Mutating a minibinder against a phage tail fiber assembly protein

The target is a tail fiber assembly protein from Teseptimavirus, possibly a single domain of it. Its site combines strands, a helical surface and neighboring loops, and the binder is a 66-residue minibinder with three helices.

Target sequence: MRKFYNWKYSITYAYGQPTYDVIDKEGNDWYRLMCELEVRPEKWVVGVNPNGSVSWWSDGSVDGTYAPPEGGMVIVCEEFLPDYGQRWVDSEDRWELISEATKAPKEGS

Starting binder: QLFFAKGLPKRKRKELVERAENMDEALEEIIRELREEYGSDEEGQLMVAQAERFLRTFVELYKAEQ

Here is the predicted structure of the unmutated complex.
Amino acid sequence: MRKFYNWKYSITYAYGQPTYDVIDKEGNDWYRLMCELEVRPEKWVVGVNPNGSVSWWSDGSVDGTYAPPEGGMVIVCEEFLPDYGQRWVDSEDRWELISEATKAPKEGS
Amino acid sequence: QLFFAKGLPKRKRKELVERAENMDEALEEIIRELREEYGSDEEGQLMVAQAERFLRTFVELYKAEQ
Repeated sequence: MRKFYNWKYSITYAYGQPTYDVIDKEGNDWYRLMCELEVRPEKWVVGVNPNGSVSWWSDGSVDGTYAPPEGGMVIVCEEFLPDYGQRWVDSEDRWELISEATKAPKEGS
Repeated sequence: QLFFAKGLPKRKRKELVERAENMDEALEEIIRELREEYGSDEEGQLMVAQAERFLRTFVELYKAEQ
């Protein structure tokens, strides 16, 4: 399992044109990661919002349609149920069903 | 939000692999064609620049793996 944290978007210029740099907190480049996954596909690639909810997923590689949620994560993993009804619990390295995590009603919130 | 037009970078990547003996020439031709097809407005220009970054990175990595 590979985890990529806290993606940042910034304006840069490449080939005379404005474009986005998309870099995680460790300096990993999204363009490069996408290309690596095309050459050596994993089983699942999951985009995770800052609150832990699933934003998108792809089986094996990213087809260039998706980008990391700003401030969120990308998780490359072997086990994932392809469903939006989950969130990532990073302290425990696991997926959790939202219906279990967001009981309604909450404790008076 | 979408980063590229759906499937565009993947289709162009496949074209590059098919032309592997002339990949540098194919890359420049593909980028020129993308600029002609999508480069008429600022949204299209951004999409093309991002696709170019993906495709140039892919060629780099593909050659390193050969």

Every structure, contact and outcome here is a computed prediction, with nothing measured. Each design mutates the reference, the best binder so far, which is initially the starting sequence. Mutations always belong to the binder.

Design 1. Binder F4, in the N-terminal loop, rests on target M34 and G64. In helix 3, Q50 grazes target T19, Y20 and Y31, and T57 meets target R32 and C35. How does F4W+Q50L+T57Y fare?

Prediction: It ranks far worse, and the binder cannot be placed reliably. Larger rings may crowd the interface, or the glutamine's polar tip may be missed, but these effects cannot be separated.

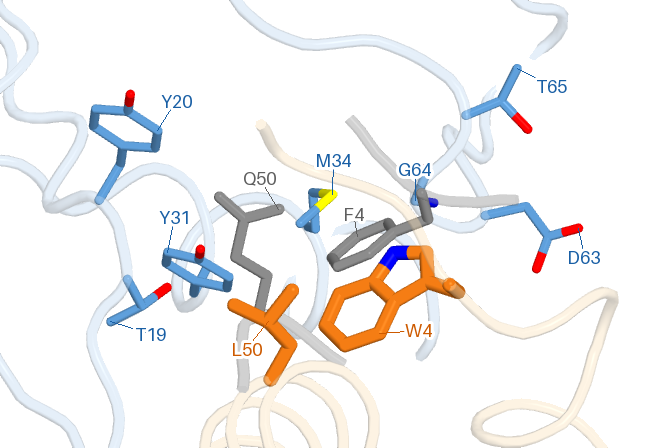
F4W and Q50L near target Y20, Y31, M34 and G64, with old side chains gray, new ones orange and target residues blue. Here and below, any dashes link polar atoms that lie close in one sampled model; the text goes by what most predictions agree on, which may be fewer bonds.

Design 2. Binder L46, in helix 3, lies against target strand residues T19 and Y20. What does L46G do?

Prediction: The change is predicted to be harmless, ranking about level, and the reference stays. Glycine only brushes target Q17, P18 and T19. Binder Q45 and A49 settle against target Q17, and binder R13 hydrogen-bonds to the target V62 backbone, which may offset the lost packing.

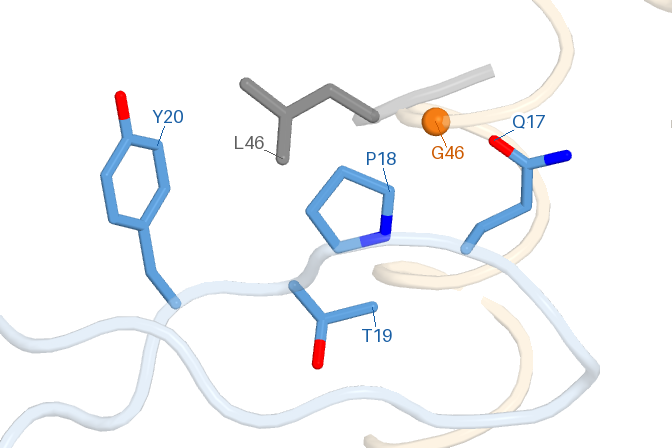
L46G beside target Q17, P18, T19 and Y20.

Design 3. Binder R53, in helix 3, contacts target A14, T19 and Y31, hydrogen-bonds to the target Y20 backbone and forms a salt bridge with target D21. What follows from R53L?

Prediction: The design scores far below the reference, with no dependable binding geometry. Leucine is hydrophobic like arginine's stem, but probably fails to replace it because it lacks the reach, charge and hydrogen-bond donors.

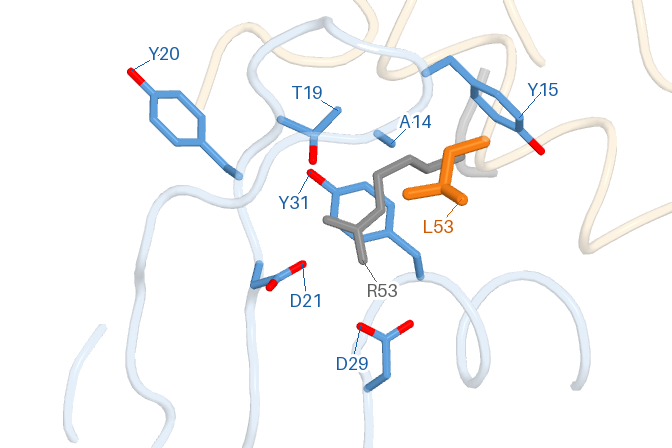
R53L among target A14, T19, Y20, D21 and Y31.

Design 4. Binder Q50 lightly touches target T19, Y20 and Y31, while L61, farther along helix 3, leans on target R32 and C35. How does Q50E+L61I compare?

Prediction: It ranks worse, and its placement is uncertain. A charge at position 50 may be costly to bury, and isoleucine suits helices less well than leucine. Either could contribute.

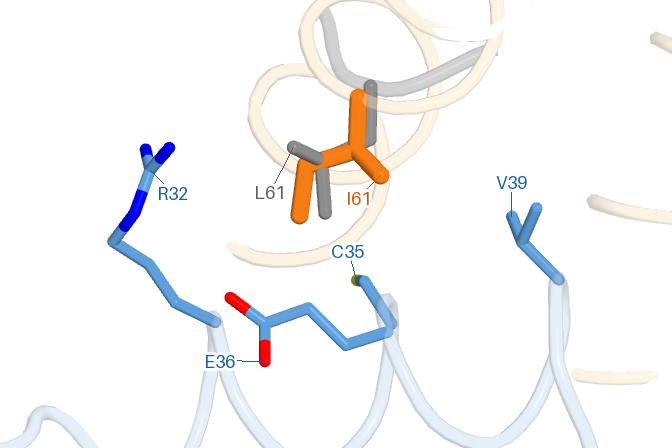
L61I with target R32, C35, E36 and V39.

Design 5. What happens when L46Y puts an aromatic ring where the binder's leucine meets target T19 and Y20?

Prediction: The mutation is computed to be unfavorable, and no clear docking emerges. Since glycine is tolerated here, the likelier problem is accommodating the large ring.

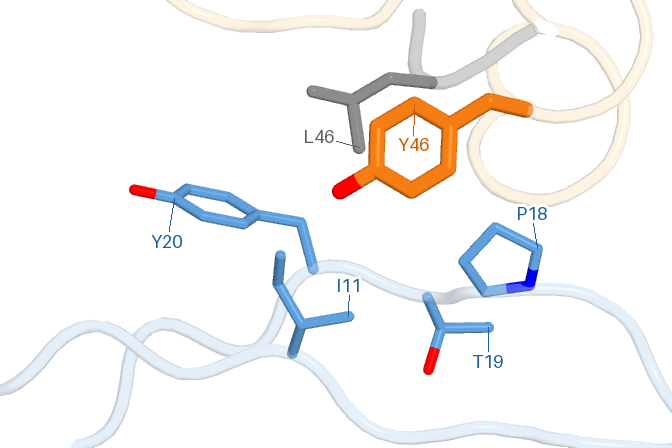
L46Y near target I11, P18, T19 and Y20.

Design 6. Binder R35, in helix 2, grazes target Y15. In helix 3, A49 skims target Q17, P18 and T19, and R53 pairs with target D21. What is the effect of R35Y+A49L+R53E?

Prediction: The combination is disfavored by the calculation, which finds no trustworthy arrangement. Glutamate facing target D21 plausibly turns attraction into repulsion, though the other mutations may share the blame.

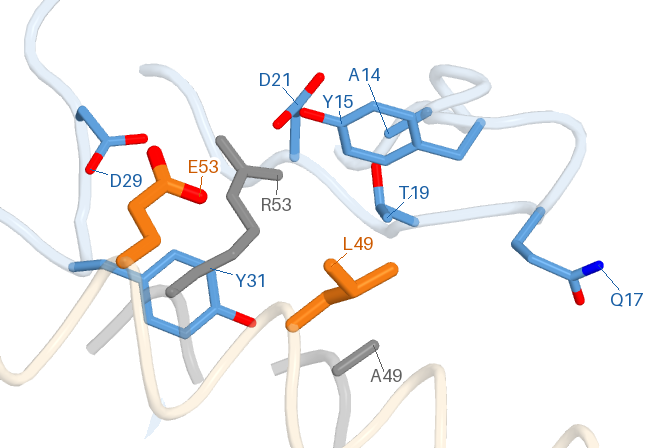
R53E and A49L near target Q17, T19, D21 and Y31.

Design 7. Binder R13, in helix 1, forms a salt bridge with target E38, and binder T57 sits against target R32 and C35. Where does R13V+T57M rank?

Prediction: It ranks better and becomes the reference. V13 still contacts target E38, while binder K10 takes over the salt bridge. M57 keeps threonine's partners and adds target Y31. Binder A49 and R53 also gain packing with target Q17 and Y15, respectively. Flexible, helix-friendly methionine may fit the target helix better, but neither mutation is tested alone.

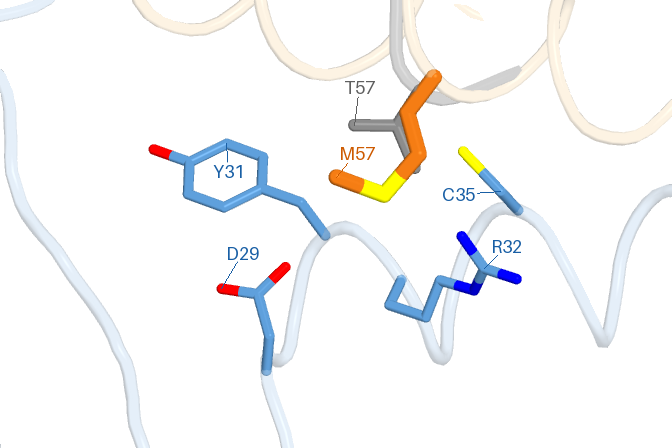
T57M beside target Y31, R32 and C35.

Design 8. Binder R53 now lies among target A14, Y15, T19 and Y31, with polar links to target T19, Y20 and D21. How does R53W fare?

Prediction: Tryptophan is predicted to be very harmful, leaving the binding mode unresolved. As with leucine, hydrophobic surface seems unable to substitute for arginine's polar network.

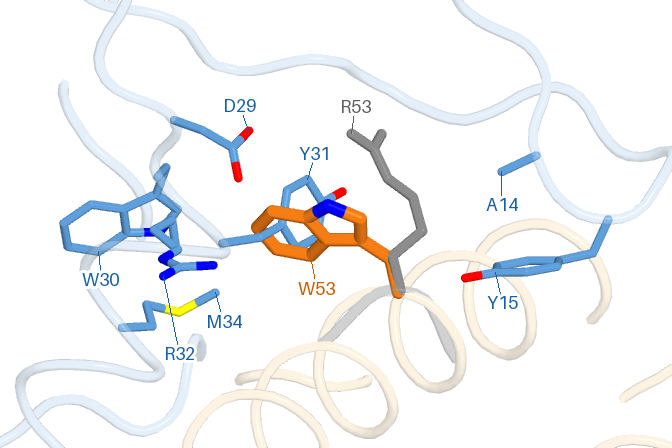
R53W, laid onto the reference pose, near target A14, Y15, D29 and Y31.

Design 9. In the binder's N-terminal loop, Q1 brushes target T65, while K6 contacts target G108 and S109 and hydrogen-bonds to the latter's backbone. What does Q1T+K6S do?

Prediction: It scores below the reference. T1 grazes target Y20, and S6 has no lasting partner. Losing lysine's reach or charge may matter, although the change at position 1 cannot be excluded.

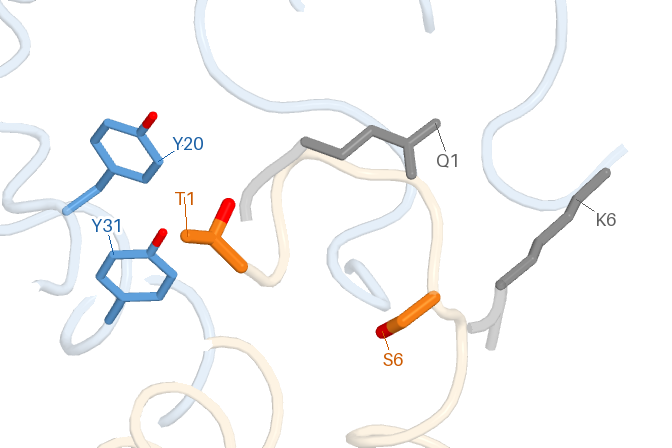
Q1T and K6S, with the old binder laid onto the new pose, shown with target Y20 and Y31.

Design 10. Binder P9, in helix 1, rests on target D63. In helix 3, Q45 skims target Q17, and E65 contacts target V39 and forms a salt bridge with target R40. How does P9I+Q45R+E65A compare?

Prediction: The set is favored by the calculation and becomes the reference. R45 now lies against target Q17, and binder L46 shifts from target T19 to P18. I9 and A65 only graze target D63 and V39, respectively. The salt bridge to target R40 appears dispensable, but the contacts do not clearly explain the gain.

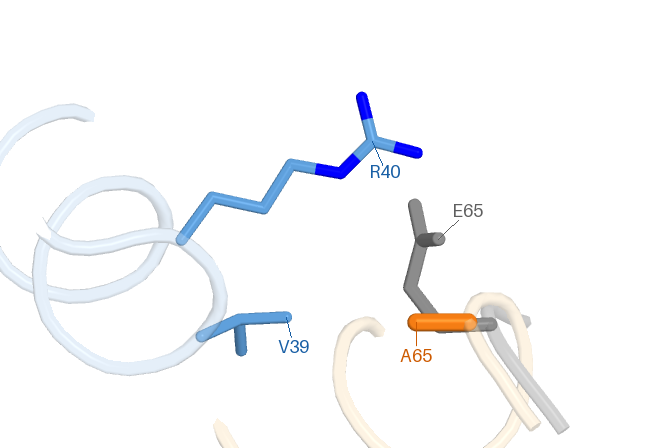
E65A beside target V39 and R40.

Design 11. Binder Q50 now nestles against target T19, Y20 and Y31 and hydrogen-bonds to the Y20 backbone. What follows from Q50E alone?

Prediction: It ranks far worse. E50 is still modelled with hydrogen bonds, to target Y31 and the Y20 backbone, but binder F3 loses its backbone bond to target T65, and binder R45 and L46 lose some strand contact. Glutamate has nearly glutamine's shape, so the likely cost is a partly buried negative charge without the amide's hydrogen-bond donor.

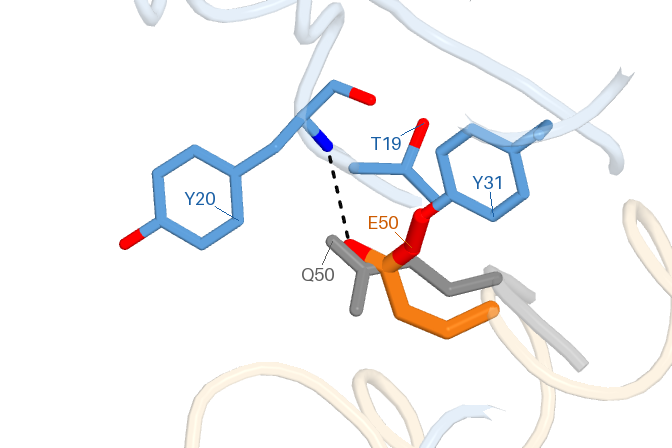
Q50E among target T19, Y20 and Y31.

Design 12. Binder Q1 lightly touches target Y20, T65 and Y66, K6 grazes target T65, and Q50 bonds to the target Y20 backbone. Where does Q1A+K6M+Q50S rank?

Prediction: It scores far below the reference. A1 brushes target Y9 and Y31, M6 finds no stable contact, and S50 scarcely reaches target T19. Binder F3 loses target V22 and W30 and its bond to T65. Serine may be too short to replace glutamine, while the loop mutations may disturb F3.

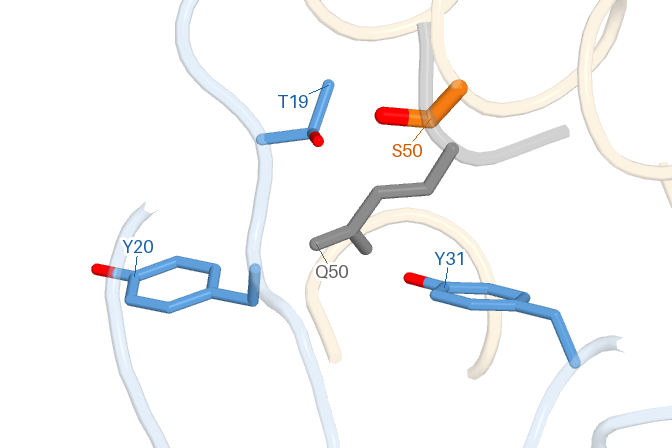
Q50S with target T19, Y20 and Y31.

Design 13. Binder L61 lies on the target helix at R32, C35 and E36. What is the effect of L61F?

Prediction: The mutation is computed to be favorable and joins the reference. F61 has the same partners, so the contacts alone do not explain the gain. Its broad ring may cover the cysteine and the neighboring side-chain stems more fully.

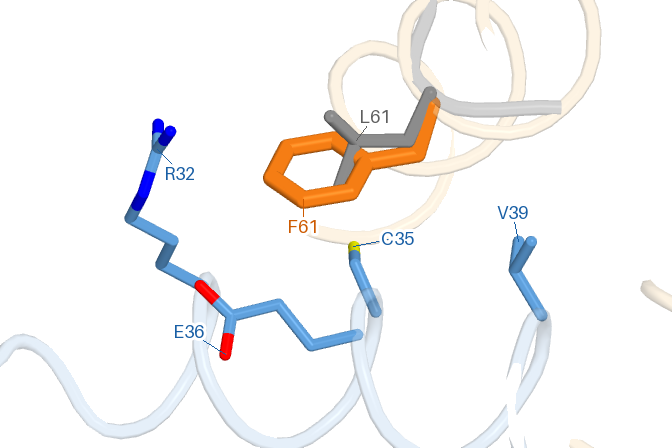
L61F beside target R32, C35, E36 and V39.

Design 14. Binder K6 makes only glancing contact with target D63, T65 and S109. How does K6L fare?

Prediction: It is strongly disfavored by the calculation. L6 settles on target T65, but binder L2 trades target T65 and Y66 for Y9, and binder F3 loses target V22. Lysine may help position the loop near acidic target D63, consistent with the lower ranks of the designs containing K6S and K6M.

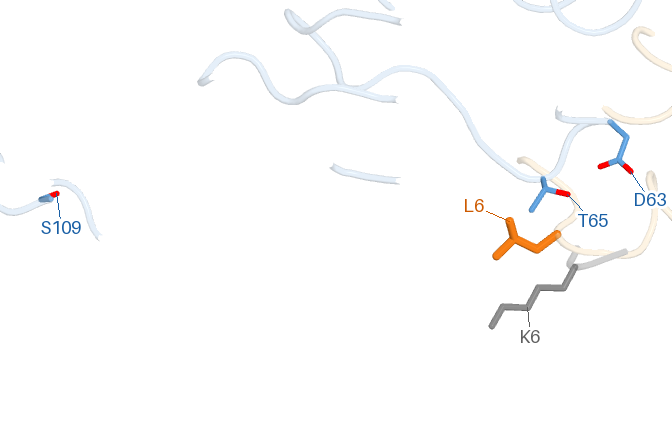
K6L near target D63, T65 and S109.

Design 15. Binder loop residue F3 sits among target Y20, V22, Y31 and A67, with a backbone hydrogen bond to target T65. Binder M57 covers target Y31, R32 and C35. What does F3I+M57A do?

Prediction: The pair ranks far worse. I3 merely skims target G64 and T65, A57 hardly reaches target C35, and binder R53 loses target Y31. Both mutations remove packing around Y31, so both probably contribute.

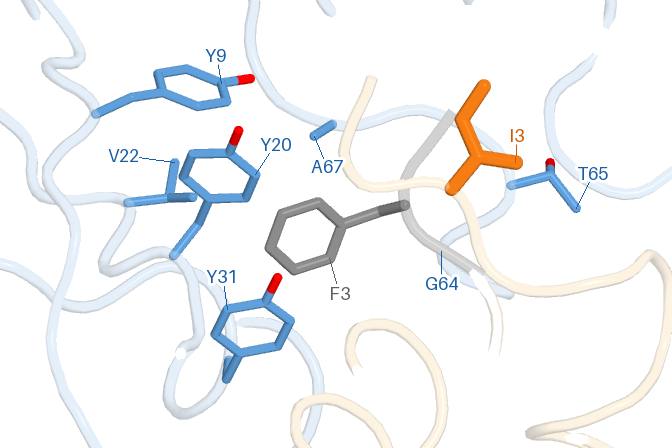
F3I with target Y20, V22, Y31, T65 and A67.

Design 16. Binder F3 occupies the pocket formed by target Y20, V22, Y31 and A67, while binder I9 grazes target M34 and D63. How does F3L+I9K compare?

Prediction: It is predicted to be very harmful. K9 contacts target D63 and gains a salt bridge to target E38 and a hydrogen bond to the V62 backbone. L3 keeps only target Y31 and A67 in the pocket, and its backbone bond moves to G64. Binder Q50 also loses its bond to target Y20. The added polar contacts apparently cannot offset a shifted, less filled interface.

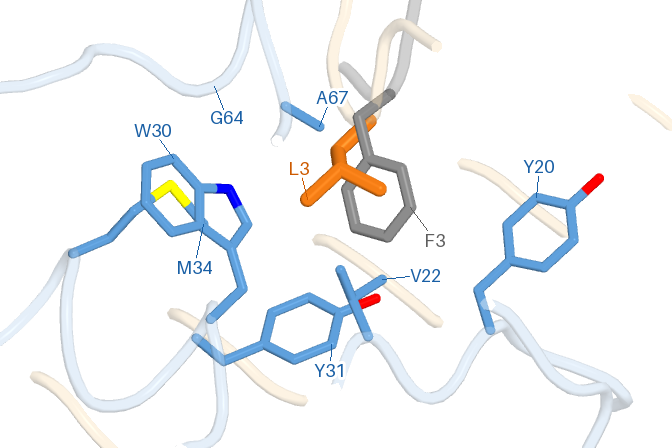
F3L among target Y20, V22, Y31, G64 and A67.

Design 17. With binder F3 in the same pocket and binder R45 against target Q17, what follows from F3H+R45E?

Prediction: The design scores far below the reference. H3 rests on target T65 instead of the pocket, and E45 only brushes target Q17. Binder L2 loses target T65 and Y66, and binder F4 loses target M34. Histidine may be too polar for the pocket, though the charge reversal could also matter.

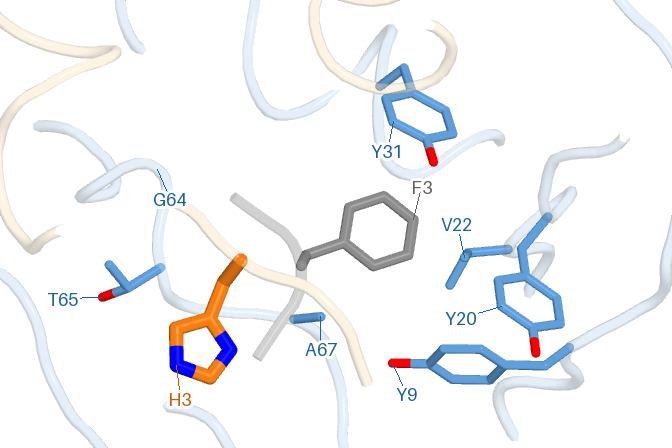
F3H near target Y20, V22, Y31, T65 and A67.

The best binder overall is design 13, which carries P9I+R13V+Q45R+T57M+L61F+E65A and ranks far better than the start, with a confidently predicted interface.

Final binder: QLFFAKGLIKRKVKELVERAENMDEALEEIIRELREEYGSDEEGRLMVAQAERFLRMFVEFYKAAQ

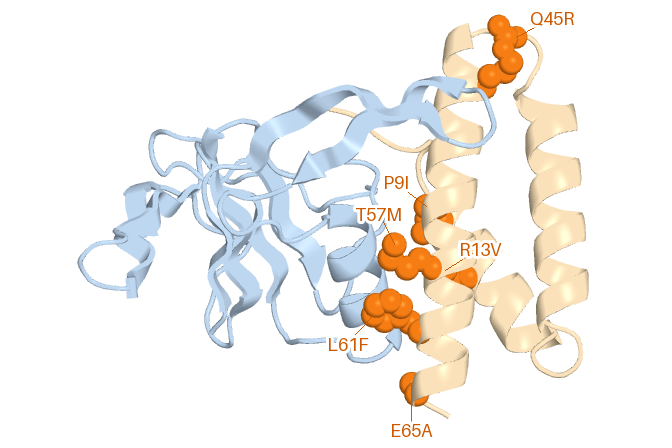
The final complex, with the target pale blue, the binder pale orange and side chains that differ from the start as orange spheres.

The predictions favor a binder whose helix 3 offers polar groups to the target's strands and hydrophobic ones to its helix. Arginine at binder position 53 pairs with target D21, and both it and glutamine at 50 bond to the target Y20 backbone. Along target Y31 to V39, the favored surface consists of binder F54, M57, F58 and F61, with only the benefit of F61 shown in isolation. In the N-terminal loop, the predictions favor phenylalanine at 3 for the target pocket, flanked by L2 and F4, and lysine at 6 despite its sparse contacts. Binder K10 supplies a positive charge opposite target E38.

The calculations argue against hydrophobic replacements at binder position 53, a negative charge at 50, tyrosine at 46 and leucine at 6. Every design replacing F3 also ranks far worse, although each carries another mutation. Overall, they favor preserving the filled pocket and the polar network at the strands over adding salt bridges at the edges.